Researcher: The target is a NUDIX domain-containing protein from Robertmurraya, possibly just one domain of it, and the binder is a 92-residue minibinder.

Target sequence: MKEILVFGNKGENLQYKTRIGVYSIIFNKKRDQILVIRTTRGGYFLPGGGLEEKENHEECLQREMLEETGFQVFMGEYLGQAQKYHLAMGKYPTLNHAHFYMATLGEKVQEPVEIDEEPIWVHISEVENLLFHEHQVWGVKQAFVKLGI

Starting binder: MKKKFESKKEAIDYLKEIAKKMGLDDEAKEEALEVLVEQPDSFELELVAKALQVIFDKLGHNITFEQALAILKENKEDPEELVEVYKEFQSR

Co-folded model of the target and the binder:
Amino acid sequence: MKEILVFGNKGENLQYKTRIGVYSIIFNKKRDQILVIRTTRGGYFLPGGGLEEKENHEECLQREMLEETGFQVFMGEYLGQAQKYHLAMGKYPTLNHAHFYMATLGEKVQEPVEIDEEPIWVHISEVENLLFHEHQVWGVKQAFVKLGI
Amino acid sequence: MKKKFESKKEAIDYLKEIAKKMGLDDEAKEEALEVLVEQPDSFELELVAKALQVIFDKLGHNITFEQALAILKENKEDPEELVEVYKEFQSR
Repeated sequence: MKEILVFGNKGENLQYKTRIGVYSIIFNKKRDQILVIRTTRGGYFLPGGGLEEKENHEECLQREMLEETGFQVFMGEYLGQAQKYHLAMGKYPTLNHAHFYMATLGEKVQEPVEIDEEPIWVHISEVENLLFHEHQVWGVKQAFVKLGI
Repeated sequence: MKKKFESKKEAIDYLKEIAKKMGLDDEAKEEALEVLVEQPDSFELELVAKALQVIFDKLGHNITFEQALAILKENKEDPEELVEVYKEFQSR
């Protein structure tokens, strides 16, 4: 049984609220690029987001992918989970618990909802230096291990 | 658009405002500002980015120097803009 890898710094005497997220690692056909979400303010993130009440992981990923990219998504193999402690807004102790899946794009069925961000392909050699969250980098690395790259 | 800080006081005030709005306690604020305080008359963008890196670390975000510098370059005109970027990034 593998221990869940934990990032960030747990503060003493703080009561943490857990937020569950579901994220996808999507390769292009050549498997030399991964799909990420770039914001206009210079942030890079895996496609995905927070699990809502009464959603399972597949429903969460489908909803987030439609909002962020406008594409349907096919959820594939589970890659694992990791956690990150942080202080939301500097004062709300938060434990992010992220689940990572291999996934593939389906058809584009709408325009993305958000206009201040865009999906882009980034080379696998660059993604570690771009992603804001280190636990999301860990998720990408699990996909590399799975594929032997 | 301003590409650099004009004085050490301006850089320190910028970082103090950010640290306050991001909820750092006084000890953490002082630790982040030591990067500038220990460098006489230095307020280069790269040095401010190193201080910002410490601020993010205190909030639980281990970002690279390159990430801190990029965030600073895009948002240095107004500390409230950088705070809004932080609010967005942490929720992703």

Where does the binder sit?

Modeller: Across the target's strands and loops around Arg41, Phe45 and Lys84 to Met89, and against its Asn129 to Glu134 stretch. Every structure and effect on binding here is a computational judgement of the interface, not a measurement.

Researcher: Take I63L, Q67E and E74N. The binder's Ile63 rests on target Phe132, Gln67 hydrogen-bonds to the backbone of target Asn129 and Leu131, and Glu74 grazes target Arg41. Does this mutant hold on more tightly?

Modeller: Seemingly not; its predicted grip loosens. No reliable pose emerges, so contacts cannot explain why, though glutamate lacks glutamine's ability to donate hydrogen bonds.

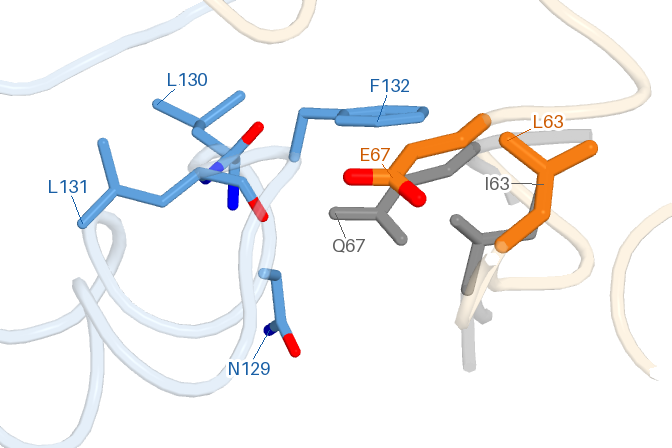
Q67E and I63L laid onto the earlier pose near target Asn129 to Phe132, with old side chains gray, new ones orange and target residues blue. Only one of the repeated predictions is pictured each time, with dashes for its possible hydrogen bonds; the description keeps to bonds found in a majority of the models.

Researcher: F56Y, E74D and K87M alter Phe56, against target Phe132, Glu74 again, and Lys87, against target Met89. True or false: this mutant would outperform the starting design.

Modeller: False, it is predicted to underperform badly. Its placement is too uncertain to blame any one change.

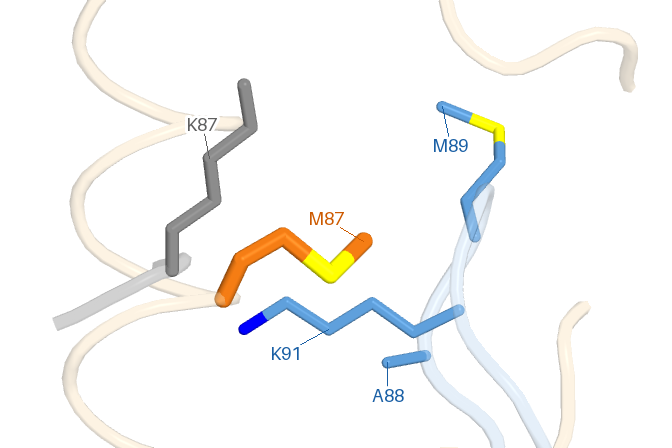
K87M beside target Ala88, Met89 and Lys91.

Researcher: I'm tempted to drop G60Y, H61L and F89I from the panel. Gly60 skims target Gly8 and Lys84 to His86. His61 hydrogen-bonds to target Lys84 and touches His86 and Phe132. Phe89 nestles among target Arg41 to Gly43, Phe45 and Phe132. Would I miss a better binder?

Modeller: No, drop it; predicted binding falls sharply, with no dependable pose. Losing a polar contact and a well-enclosed ring could both matter.

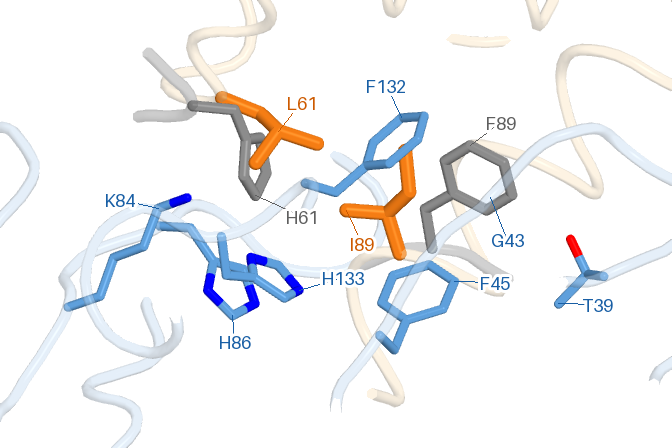
F89I and H61L near target Phe45, Lys84, His86 and Phe132.

Researcher: H61Y, N62K and E88W replace His61, along with Asn62, which hydrogen-bonds to target Glu134, and Glu88, which touches target Thr39 near the acidic Asp116 and Glu117. A tighter hold?

Modeller: Seemingly not; the modelled grip is far weaker. All the replacements are bulkier, but without a credible pose, crowding is only a guess.

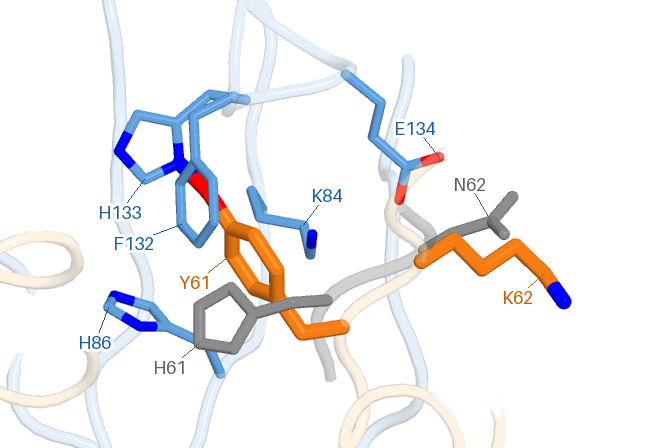
H61Y and N62K near target Lys84, His86 and Phe132 to Glu134.

Researcher: Q67K, E74T and R92V revisit Gln67 and Glu74 and replace the terminal Arg92, which lies on target Phe45 and forms a salt bridge with Glu117. True or false: this beats the starting design.

Modeller: False, it is expected to underperform. Lys67 still bonds to target backbone and Thr74 meets target Arg41, but Val92 loses both the packing and the salt bridge, which may outweigh them.

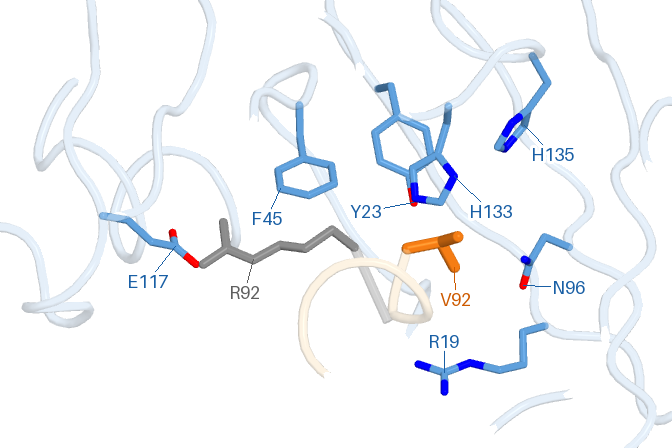
R92V near target Tyr23, Phe45 and Glu117.

Researcher: Would skipping N62Y and F89M cost me a better binder? They replace the asparagine bonded to target Glu134 and the ring beside target Phe45.

Modeller: No; predicted binding declines. Tyr62 loses that bond. Met89 of the binder keeps target Phe45 and Phe132 but leaves Arg41 to Gly43, suggesting a flexible chain fills this space less well.

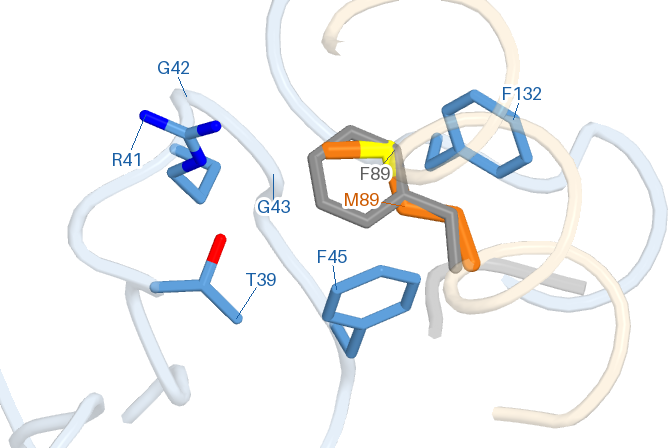
F89M among target Arg41 to Gly43, Phe45 and Phe132.

Researcher: E74A and K87Y replace the glutamate grazing target Arg41 and the lysine on target Met89. Does the hold tighten?

Modeller: Seemingly yes, and greatly in the prediction, making this the best design so far. Ala74 settles against target Arg41, while Tyr87 spreads over target Leu87, Ala88, Met89 and Lys91. A broad ring plausibly suits that largely nonpolar patch, though the changes share the credit. The binder's His61 also gains a bond to target Phe132's backbone.

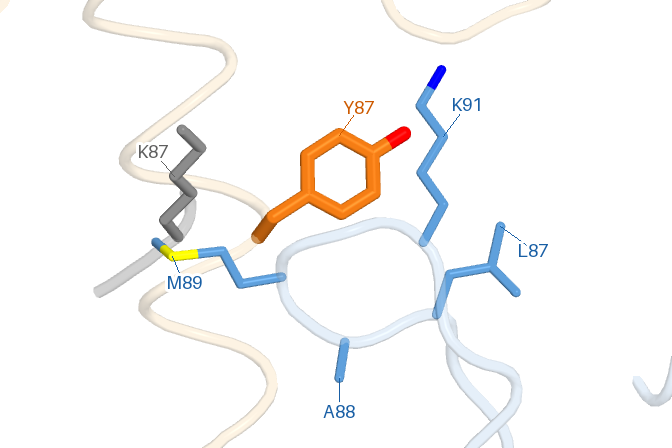
K87Y against target Leu87, Ala88, Met89 and Lys91.

Researcher: On that design, take T64S and Q67E. Thr64 touches target Asn129 and bonds to its backbone; Gln67 now lies against target Leu130 to Phe132. True or false: this outperforms the best design so far.

Modeller: False, it is predicted to do far worse. The pose shifts, Ser64 loses steady contact, and the binder's His61 loses its hydrogen bonds. Glu67 pairs with target Lys84, apparently poor compensation.

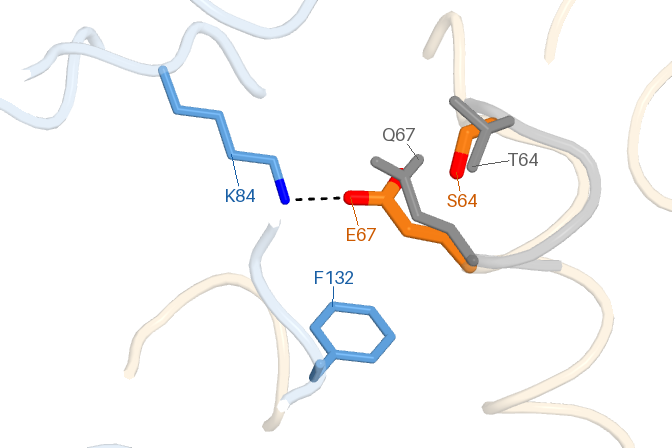
Q67E and T64S with target Lys84 and Phe132, the old binder laid onto the new pose.

Researcher: I'm tempted to drop E44D, H61Q and A70N. Glu44 has no steady contact, His61 bonds to target Lys84 and Phe132's backbone, and Ala70 brushes target Gly42. Would I miss a better binder?

Modeller: Yes, keep it; it is predicted to bind better and becomes the best design so far. Gln61 preserves both bonds, as an amide can both donate and accept. Asn70 rests on target Gly42, and Asp44 stays clear. The closer contact at 70 may help, but it isn't isolated.

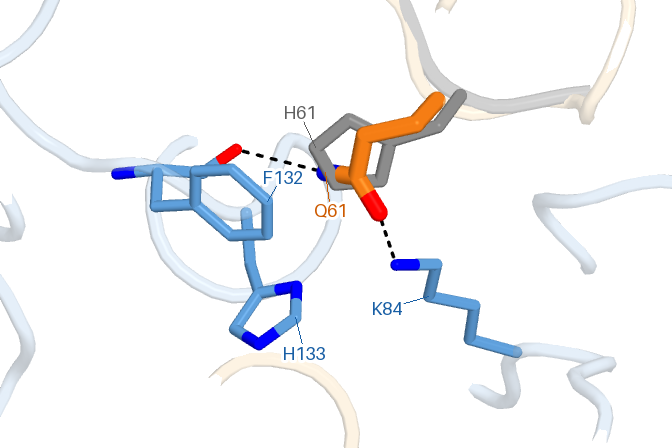
H61Q with target Lys84, Phe132 and His133.

Researcher: Building on that, take T64H, E66L and E81M. Thr64 and Glu66 both hydrogen-bond to target Asn129, and Glu81 forms a salt bridge with target Arg41. Any tighter?

Modeller: Seemingly not; the computed grip loosens greatly. His64 loses contact, Leu66 merely touches target Asn129, and Met81 hardly reaches target Arg41. The binder's Gln61 loses its bonds too, so the loop may be unseated.

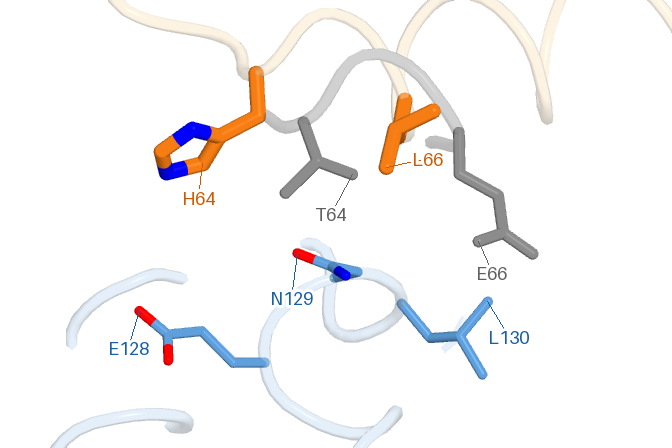
E66L and T64H near target Glu128 to Leu130.

Researcher: K29L changes a residue with no steady contact, and E81K reverses the charge paired with target Arg41. True or false: this beats the best design so far.

Modeller: False, the two are predicted to roughly tie, so neither change is kept. Leu29 stays clear, and Lys81 lies against target Arg41 despite the like charge. That salt bridge looks dispensable.

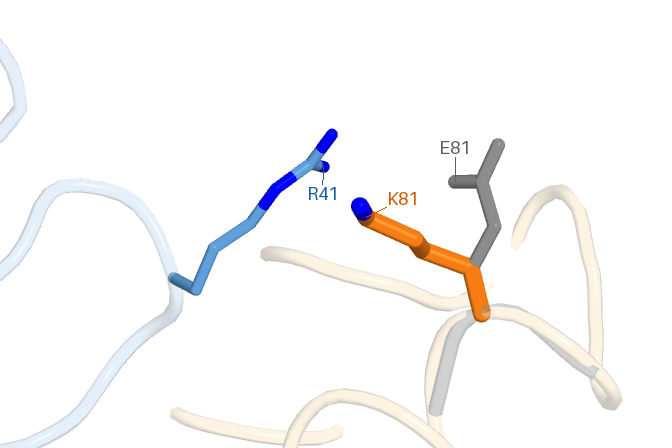
E81K beside target Arg41.

Researcher: Could I drop Q53K, F65L and Q67A without missing a better binder? Gln53 and Phe65 lack steady contacts; Gln67 touches target Leu130 and Leu131 and bonds to Leu130's backbone.

Modeller: Keep it; predicted binding improves, giving a new best design so far. Ala67 makes a backbone-to-backbone bond with target Asn129, perhaps because a small side chain lets its helix approach. Lys53 and Leu65 remain off the interface but could act indirectly.

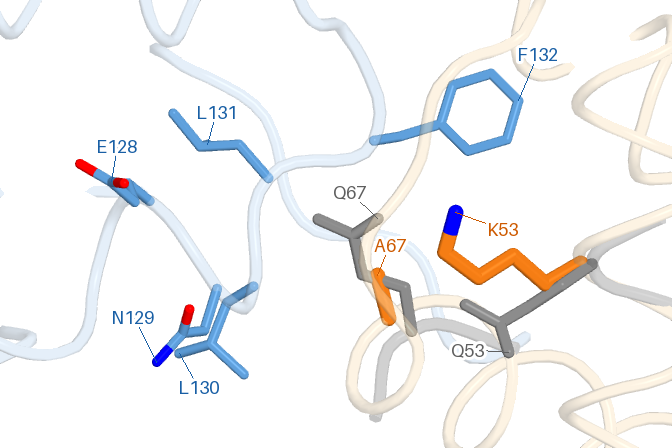
Q67A and Q53K, with target Glu128 to Phe132.

Researcher: From there, K21A and K58P replace lysines whose backbones bond to target Lys91 and Asn9, respectively. Does the grip tighten?

Modeller: Seemingly not; it is modelled as much looser. Ala21 loses contact, Pro58 only touches target Asn9, and the binder's Gln61 loses its bonds. Proline may distort the helix leading into that loop.

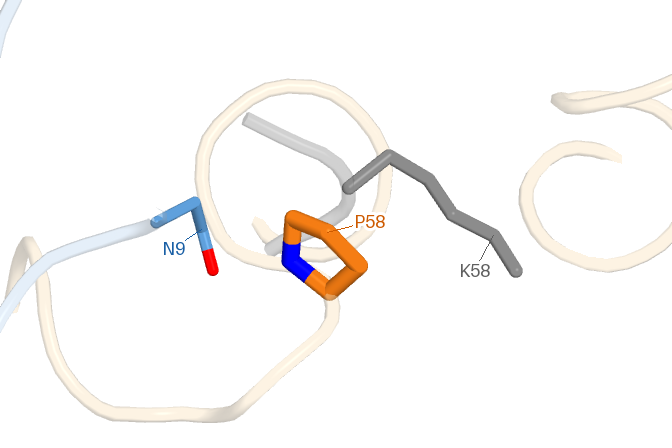
K58P beside target Asn9.

Researcher: Take I63P, A74I and E88K. Ile63 rests on target Phe132, Ala74 on target Arg41, and Glu88 grazes target Met89. True or false: this outperforms the best design so far.

Modeller: False, it is expected to underperform. Pro63 scarcely reaches target Phe132, Ile74 still meets Arg41, and Lys88 has no steady partner. Thinner packing on Phe132 may contribute.

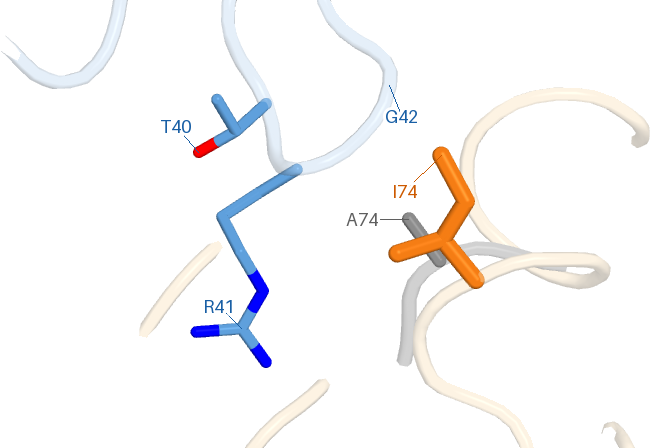
A74I beside target Thr40, Arg41 and Gly42.

Researcher: I'm tempted to drop P40I, Y87K and R92Y. Pro40 has no steady contact, Tyr87 covers the target's Met89 patch, and Arg92 pairs with target Glu117. Would I miss a better binder?

Modeller: No, drop it; predicted binding declines steeply. Ile40 stays clear, and Lys87 only skims target Met89. Tyr92 touches target Thr39 and Phe45 and hydrogen-bonds to Glu117, but without charge pairing. Losing the ring at 87 or the charge at 92 could explain it.

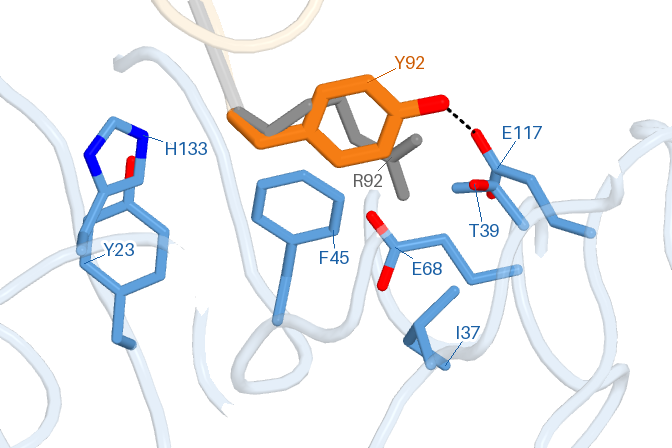
R92Y near target Thr39, Phe45 and Glu117.

Researcher: T64N, F89E and R92I replace the threonine on target Asn129, the ring beside target Phe45 and the arginine paired with target Glu117. A firmer hold?

Modeller: Seemingly not; the predicted grip is far weaker. Asn64 bonds to target Asn129 but no longer to its backbone, and Ile92 keeps only target Phe45. Glu89 pairs with target Arg41, yet placing a charge between phenylalanines is probably costly.

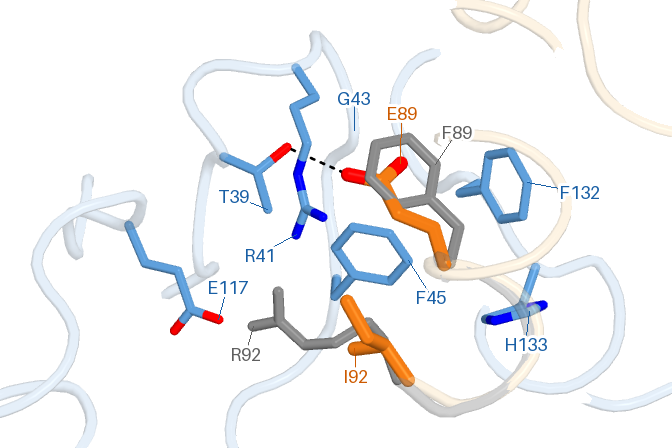
F89E and R92I near target Arg41, Phe45, Glu117 and Phe132.

Researcher: Take G60E, I63L and T64I. Gly60 brushes target Gly8 and Asn9, Ile63 rests on Phe132, and Thr64 bonds to Asn129's backbone. True or false: this beats the best design so far.

Modeller: False, it is predicted to fall far short. Glu60 meets target Asn9 and Leu63 keeps Phe132, but Ile64 has no hydroxyl to bond with. The binder's Lys58 and Asn62 lose bonds too, suggesting a disturbed loop.

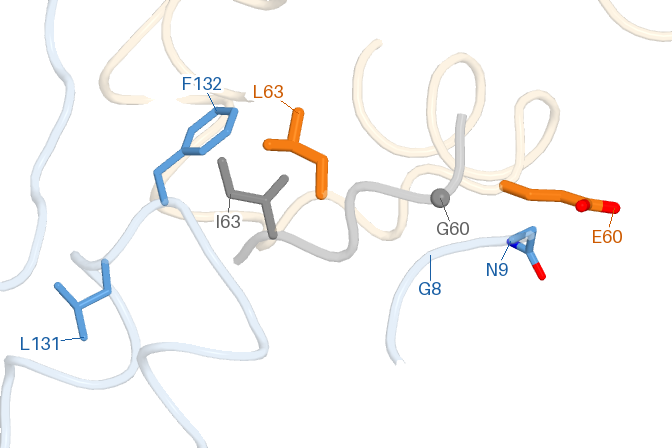
G60E and I63L near target Gly8, Asn9, Leu131 and Phe132.

Researcher: Which design comes out on top?

Modeller: The one carrying E44D, Q53K, H61Q, F65L, Q67A, A70N, E74A and K87Y. It is predicted, with a confident interface, to bind far better than the start.

Final binder: MKKKFESKKEAIDYLKEIAKKMGLDDEAKEEALEVLVEQPDSFDLELVAKALKVIFDKLGQNITLEAALNILKANKEDPEELVEVYYEFQSR

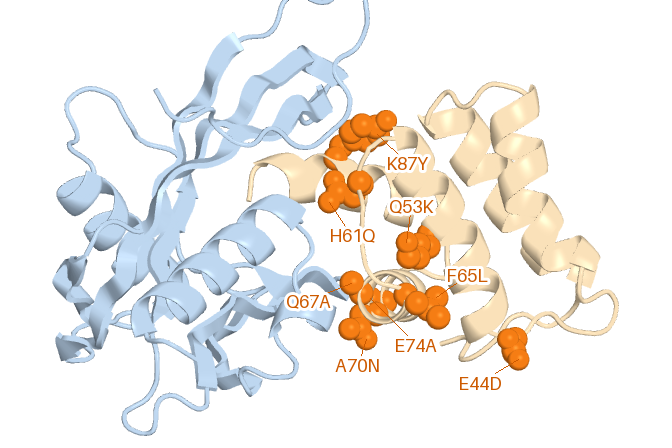
The final complex, target pale blue and binder pale orange, with side chains that differ from the start as orange spheres.

Researcher: So what does this target want from a binder?

Modeller: Changes came in groups, so each preference is an inference. The predictions favor aromatic rings on the binder's last helix: Tyr87 over the target's Met89 patch, and Phe89 against target Phe45 and Phe132. They favor Arg92 reaching target Glu117, and small alanines at binder positions 67 and 74.

In the binder's loop, they favor Gln61 bonding to target Lys84 and Phe132's backbone, Asn62 bonding to target Glu134, Ile63 on target Phe132, and Thr64 bonding to target Asn129's backbone. Binder position 81 appears to tolerate either charge. The predictions argue against proline in or just before that loop, charge at 67, and replacing the binder's Thr64, Phe89 or Arg92.